Student: The target is a polyketide cyclase / dehydrase and lipid transport protein from Actinomycetes.

Target sequence: MSATTSESTDPGPPQPPAGLDLTPFAFSRRCWVALAPDSVYRLISDVSLIELWSPSASAVSYEPGDGPWVGARFHGRNRRDGREWGTRSEVVRADPGSAFAFVVGGAEHGIVRWEWLLRKQGTGSIVEQTWRLLRTDPVLGDTPGDLHALRDHMARSAESTLLALAEWIAGRGAH

Starting minibinder sequence: MEELTREEFDELARFYAYLYERMPGLSPEAFERQLRVFMLLYLEAAREGKSFEEFLREVEEYAR

Predicted structure:
Amino acid sequence: MSATTSESTDPGPPQPPAGLDLTPFAFSRRCWVALAPDSVYRLISDVSLIELWSPSASAVSYEPGDGPWVGARFHGRNRRDGREWGTRSEVVRADPGSAFAFVVGGAEHGIVRWEWLLRKQGTGSIVEQTWRLLRTDPVLGDTPGDLHALRDHMARSAESTLLALAEWIAGRGAH
Amino acid sequence: MEELTREEFDELARFYAYLYERMPGLSPEAFERQLRVFMLLYLEAAREGKSFEEFLREVEEYAR
Repeated sequence: MSATTSESTDPGPPQPPAGLDLTPFAFSRRCWVALAPDSVYRLISDVSLIELWSPSASAVSYEPGDGPWVGARFHGRNRRDGREWGTRSEVVRADPGSAFAFVVGGAEHGIVRWEWLLRKQGTGSIVEQTWRLLRTDPVLGDTPGDLHALRDHMARSAESTLLALAEWIAGRGAH
Repeated sequence: MEELTREEFDELARFYAYLYERMPGLSPEAFERQLRVFMLLYLEAAREGKSFEEFLREVEEYAR
């Protein structure tokens, strides 16, 4: 009790950043897809579909009883460089036809915020993915060079996902 | 899936550049793949008798 309540009575020591400004570790990528925003929203908010487009994610699903609403949780598997690991995410924005966002690691301890943004453009949509590092973690690297490499890798992955989504929507599969 | 002629590819590259000016933020790395998507959509529209300008107007008109 007193060990745990010391956090509540003393919010703990100030945690200055490790001296690293995280602002540069973010990106935005966008593309056009031939589908109206409400319909795109239904695809991207059904997280089980992400593996159709993502080069690294698989077995993604909402926890039982959860769906595309704020506070809902989903998990998935990721693969890179022969390694595979699980992630858990919490939905933080769910605006049909407009935006869908989640935080990897959950709202309290999350490390990355992903956001999909949708807007009408002609007969289709501009679809944007943004990614933002929220805090550092040793598994992600801890030098500015490591974090720039991570950002660049994730940006290429996001772009691949967007382009695969656009291609899938156009009805031209992997043939 | 038919292969495009050089002229068709150049036309769609100009179309992509035109749309890029209206959709800033597209990565240069995405050029070929996004161009392929527009290529497929334009070819479908052309088979329906739509002109290049007519196709552009339809994509652009619903942005308002």

Tutor: The structures and outcomes here are all model predictions, untested by experiment.

Student: In the first trial, is the binder's Gln34Leu variant predicted to bind worse than the starting design?

Tutor: Yes, worse. The mutation replaces a polar amide in helix 2 with a hydrophobic side chain. Neither design can be placed reliably on the target, so contacts cannot explain the loss.

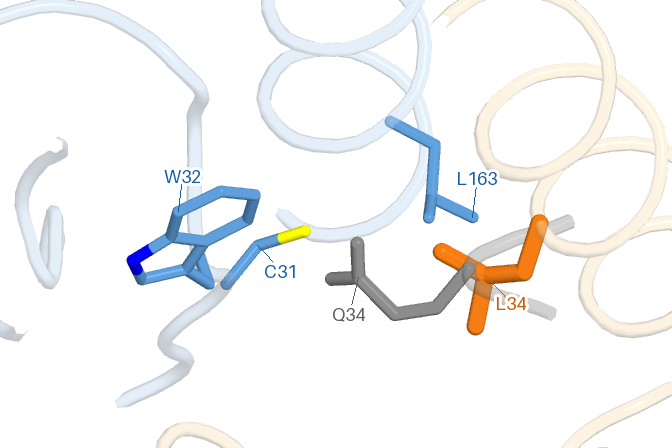
Gln34Leu is shown with target Cys31, Trp32 and Leu163, with the old side chain gray, the new one orange and the target's residues blue. Throughout, dashed lines are the polar contacts of just the one model drawn; the description keeps to bonds found in a majority of the models.

Student: Does Gln34Phe bind more tightly in the model than the running best, still the starting design?

Tutor: No, less tightly. An aromatic ring offers more surface for packing, but the binder's placement remains uncertain.

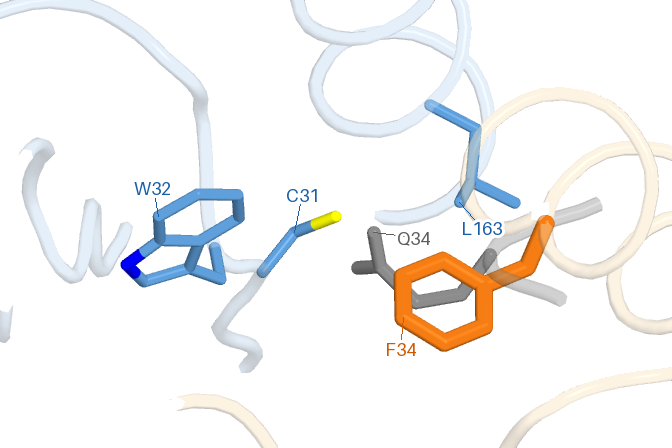
Gln34Phe is shown with target Cys31, Trp32 and Leu163.

Student: Up, down, or flat: how does Gln34Trp affect predicted binding?

Tutor: Down, again without a dependable pose. All three hydrophobic replacements do worse, which suggests that glutamine's polar amide is useful. Binder Gln34 stays.

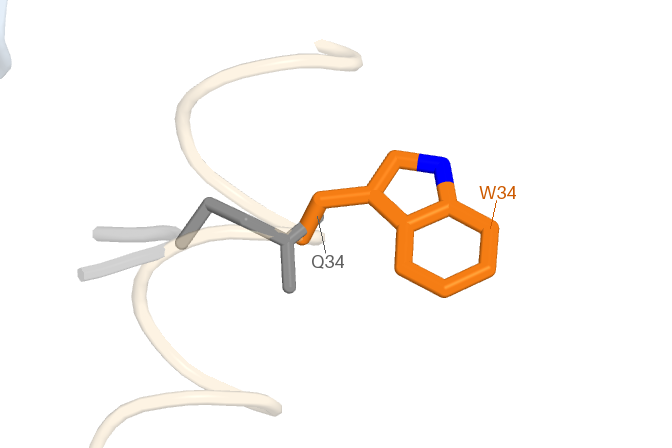
Gln34Trp is shown with no target residue close enough to draw.

Student: Following Leu19Phe/Leu40Ile/Tyr62Ile, how does the binder compare with the running best?

Tutor: It is predicted to bind better, and now takes a well-defined position. Phe19 in helix 1 and Ile62 in the terminal loop both rest against target Trp32, whose broad ring suits hydrophobic partners. The Ile62 backbone also hydrogen-bonds to target Gln121, while Ile40 in helix 2 meets target Ala170. No mutation can be credited alone, and all three are carried forward.

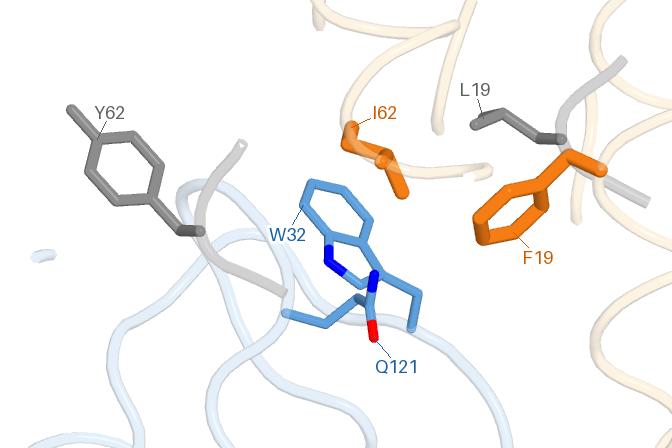
Tyr62Ile and Leu19Phe are shown with target Trp32 and Gln121.

Student: Suppose someone swaps in Ser27Lys/Gln34Arg/Ile40Trp. Is that an upgrade?

Tutor: No, a large predicted downgrade. In the running best, loop residue Ser27 hydrogen-bonds to target Glu159, Gln34 bonds to the backbone of target Trp32 and touches target Leu163, and Ile40 meets target Ala170. The variant has no reliable pose. Bulkier side chains may disrupt these close fits, but the blame cannot be divided.

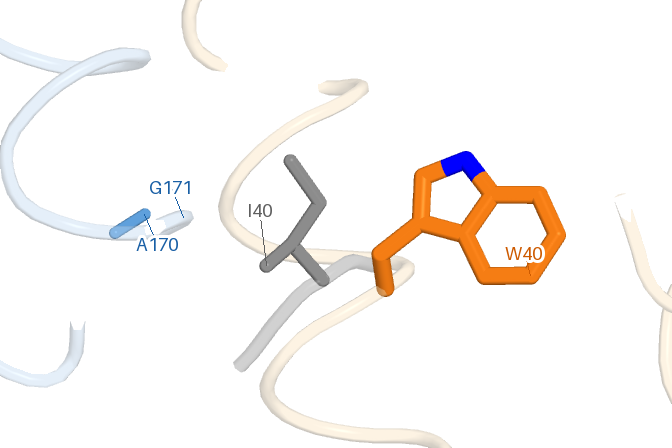
Ile40Trp is shown with target Ala170 and Gly171.

Student: Would Arg36Tyr be a gain or a loss for binding?

Tutor: A predicted loss. Arg36 in helix 2 only grazes target Glu167, yet with tyrosine the placement becomes uncertain. A positive charge near that acid may help even without close contact.

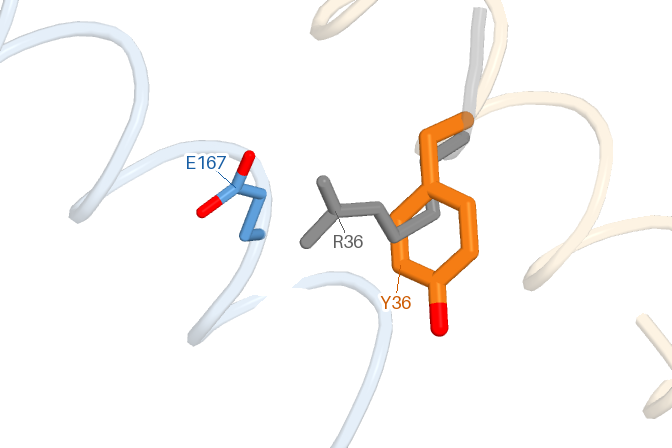
Arg36Tyr is shown with target Glu167.

Student: Is Leu41Trp worse at binding than the running best?

Tutor: Yes, far worse in the prediction. Leu41 in helix 2 nestles among target Trp32, Ala34 and Ala170. Tryptophan is probably too large for that space, and the variant has no trustworthy pose.

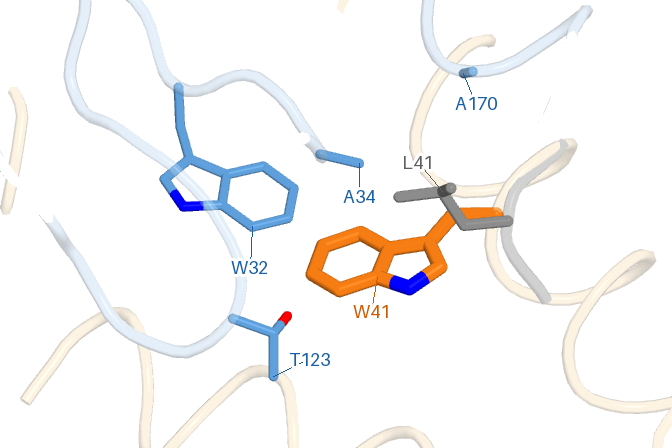
Leu41Trp is shown with target Trp32, Ala34, Thr123 and Ala170.

Student: Does Ile62Phe bind more tightly than the running best?

Tutor: No, about as tightly in the model. Ile62 touches target Trp32 and Gln121, whereas Phe62 finds no lasting partner. Binder Leu26 and Ile40 also lose their packing against target Cys31 and Ala170, respectively. Perhaps in compensation, binder Val59 reaches target Trp32, and binder Glu58 pairs backbones with target Thr123. Ile62 stays.

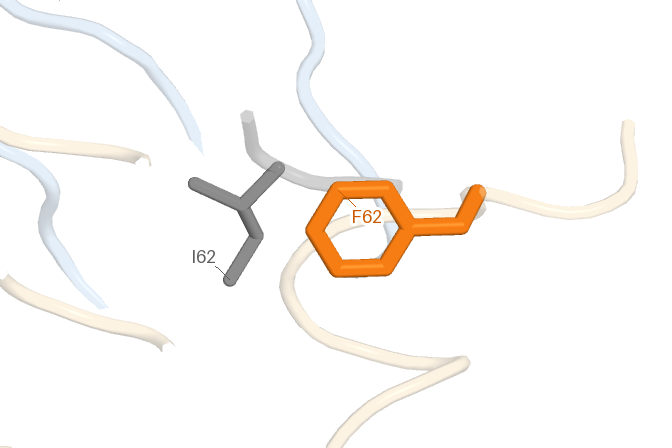
Ile62Phe is shown with no target residue near enough to draw.

Student: Up, down, or flat: what does Met23Leu do?

Tutor: Predicted binding goes up. At the end of helix 1, methionine lies against target Gln121 and Ile126, while leucine lies against Arg30 and Cys31 on a target strand. The shorter, branched side chain may fit that strand more neatly. Binder Gln34 gains packing with target Trp32, and binder Glu58 gains packing and a backbone hydrogen bond with target Thr123, although binder Leu26, Ile40 and Ile62 each lose some packing. Leu23 joins the running best.

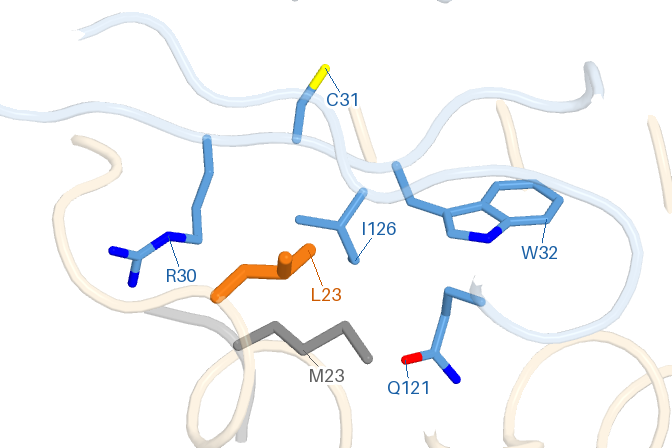
Met23Leu is shown with target Arg30, Cys31, Trp32, Gln121 and Ile126.

Student: Following Leu23Asp/Pro24Arg/Ile62Tyr, how does the binder compare?

Tutor: It is predicted to bind worse, and in a different pose. Asp23 gives up leucine's contacts with target Arg30 and Cys31 and merely brushes target His175. Arg24 loses proline's faint contact with target Arg30, and residue 62 moves from the edge of target Gln121 onto target Ala170. Putting a charge at a packing position is a plausible cause, but this trial does not isolate it.

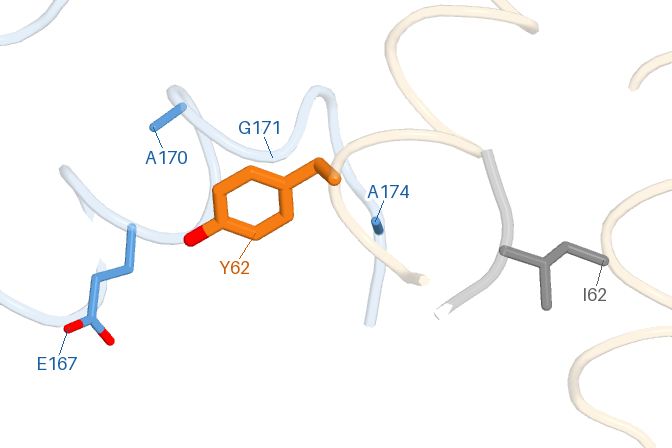
Ile62Tyr is shown with target Glu167, Ala170, Gly171 and Ala174.

Student: Suppose Pro24Gly goes in alone. Is that an upgrade?

Tutor: Yes, a large predicted upgrade. Both proline and glycine only skim target Arg30 from this loop position, so the gains appear nearby. The backbone of binder Arg22 now hydrogen-bonds to target Arg30, while target Gln121 gains a hydrogen bond with binder Tyr18 and packing with binder Phe19. Proline restricts the backbone, and glycine's freedom probably lets the end of helix 1 settle against the target. Gly24 is kept.

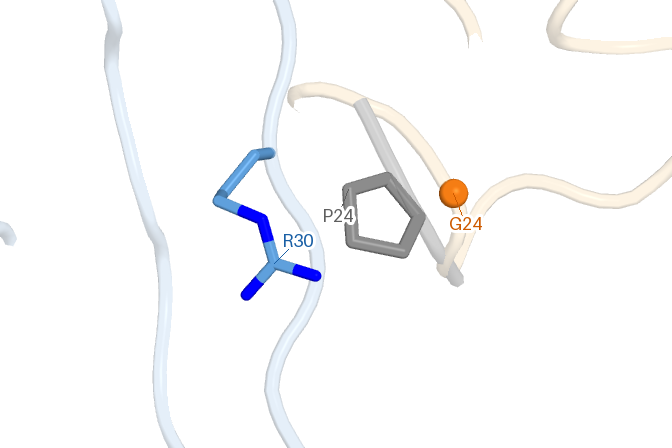
Pro24Gly is shown with target Arg30.

Student: Would Ala63Phe be a gain or a loss?

Tutor: A large loss in predicted binding. Ala63 in the terminal loop has no stable contact, and phenylalanine reaches target Trp32. However, binder Phe19 loses target Trp32 and Gln121, and binder Tyr18 loses its bond to that glutamine. The new ring may displace helix 1, at a cost that extra packing by binder Gln34, Ile40 and Ile62 does not repay.

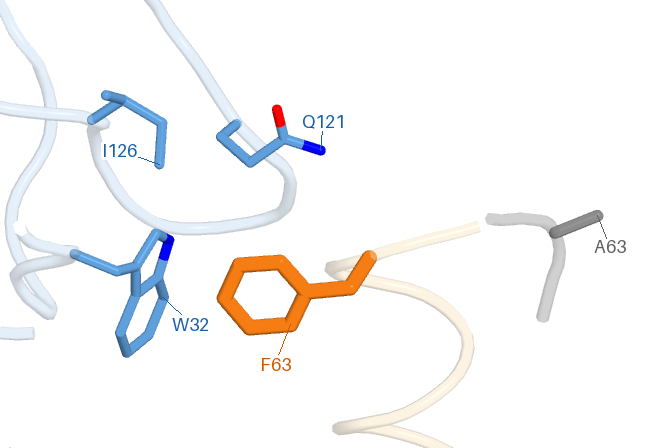
Ala63Phe is shown with target Trp32, Gln121 and Ile126.

Student: Is Tyr18Glu/Glu44Arg/Ala63Phe worse than the running best?

Tutor: Yes, it is predicted to bind far worse. Glu18 loses tyrosine's hydrogen bond and packing with target Gln121. In helix 2, Glu44 touches target Ala174, whereas Arg44 bonds to the backbone of target Ala170 and Gly171 and rests on target Gly173. Phe63 again meets target Trp32. Since Ala63Phe is very damaging alone, the most one can say is that the other mutations together fail to rescue it.

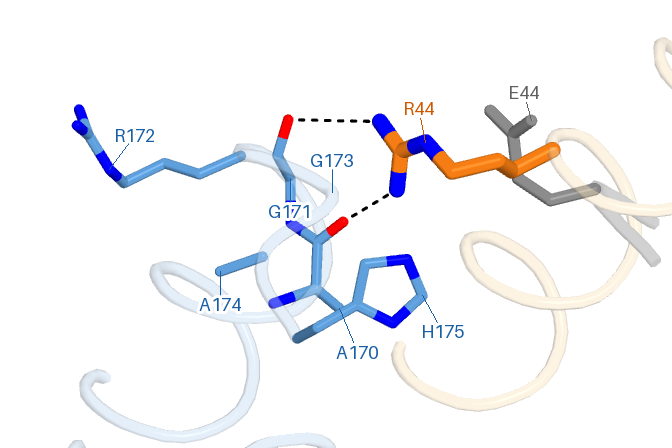
Glu44Arg is shown with the target stretch from Ala170 to His175.

Student: Does Tyr16Val bind more tightly than the running best?

Tutor: Yes, more tightly in the model. Neither side chain makes lasting contact with the target from this helix 1 position, though binder Ala63 now touches target Lys120. The contacts explain little, and the smaller residue may act through the binder's own packing. Val16 is carried forward.

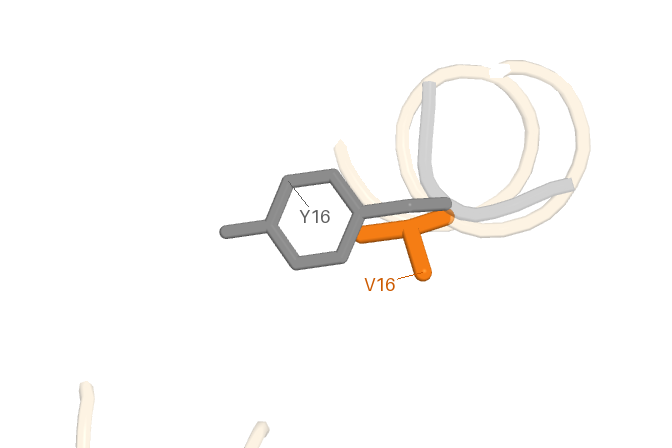
Tyr16Val is shown with no target residue within drawing range.

Student: Up, down, or flat for Val59Leu?

Tutor: Down, by prediction. Val59 in helix 3 sits against target Trp32, and leucine fails to hold that contact. Contacts along helix 1 also rearrange. Both side chains are hydrophobic, so valine's compact shape seems to be what fits.

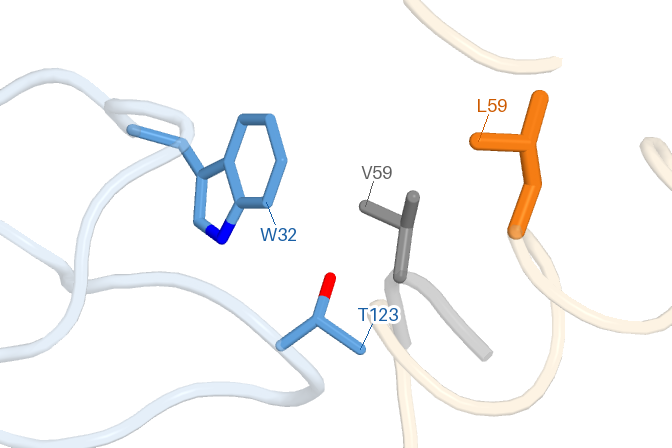
Val59Leu is shown with target Trp32 and Thr123.

Student: Following Glu32Arg, how does the binder compare with the running best?

Tutor: It is expected to bind comparably. Binder position 32 in helix 2 has no regular target partner with either charge, which may explain the tolerance. Binder Ala63 loses target Lys120 at no evident cost. The mutation is not kept.

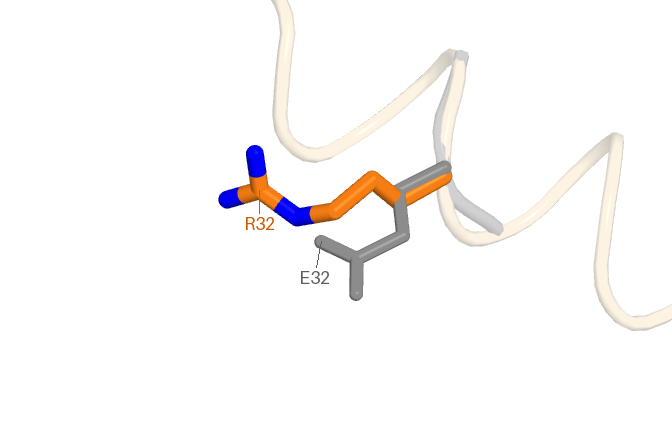
Glu32Arg is shown with no target residue close enough to include.

Student: Suppose someone swaps in Ala13Glu. Is that an upgrade?

Tutor: No, more of a wash in the prediction. Neither residue engages the target steadily from this spot in helix 1. Binder Tyr18 and Arg22 lose their hydrogen bonds, and binder Leu23 leaves target Cys31. In apparent exchange, binder Tyr20 meets that cysteine and bonds to the backbone of target Trp32, and the Leu23 backbone bonds to target Arg30. Ala13 stays.

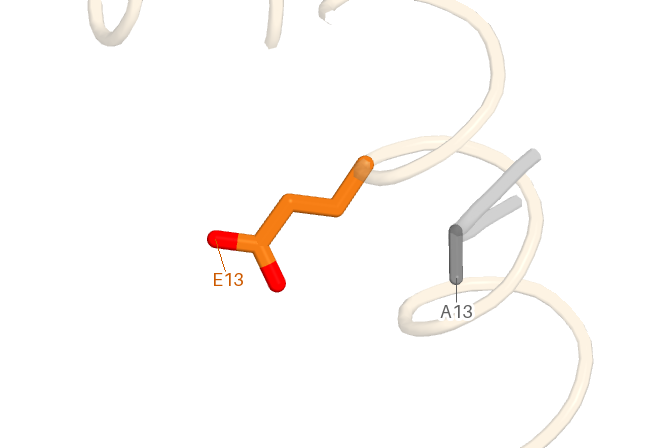
Ala13Glu is shown with no target residue near enough to draw.

Student: Would Phe15Leu be a gain or a loss?

Tutor: A large predicted loss. Neither side chain holds a target contact from this helix 1 position. Binder Tyr18 and Arg22 lose their bonds to target Gln121 and Arg30, while binder Leu23 and Glu58 gain contacts. Ala13Glu loses the same bonds harmlessly, so that alone does not explain the drop. The ring of Phe15 may support the binder's fold.

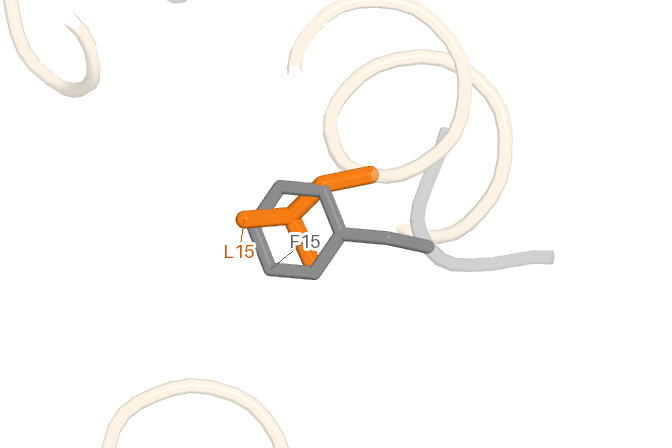
Phe15Leu is shown with no target residue within drawing range.

Student: Which design is best overall?

Tutor: The one carrying Tyr16Val/Leu19Phe/Met23Leu/Pro24Gly/Leu40Ile/Tyr62Ile. It is predicted to bind far better than the start, with a confidently modelled interface.

Final sequence: MEELTREEFDELARFVAYFYERLGGLSPEAFERQLRVFMILYLEAAREGKSFEEFLREVEEIAR

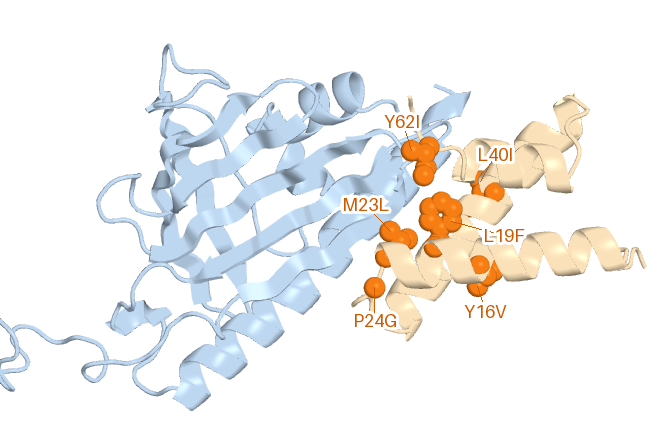
The final complex is shown with the target pale blue, the binder pale orange and side chains that differ from the start as orange spheres.

Student: What does this target want from a binder?

Tutor: The predictions favor closely fitted hydrophobic side chains around target Trp32: aromatic Phe19 and Phe38 and aliphatic Leu41 and Val59 on the binder. They favor leucine at binder position 23 against target Arg30 and Cys31, followed by a flexible Gly24, in a turn whose backbone hydrogen-bonds to target Arg29 and Arg30.

Polar partners surround that patch. Binder Gln34 bonds to the backbone of target Trp32, binder Tyr18 to target Gln121, and binder Ser27 to target Glu159. Binder Arg33 forms a salt bridge with target Glu167, with the binder's small Ala30 and Val37 lying along the same target helix. The backbones of binder Glu58, Glu60 and Glu61 hold the target loop from Gln121 to Thr123.

The predictions argue against extra bulk at binder positions 41, 59 and 63, hydrophobic replacements for Gln34, and tyrosine in place of Arg36. Away from the interface, they favor valine at position 16 and keeping the ring of Phe15.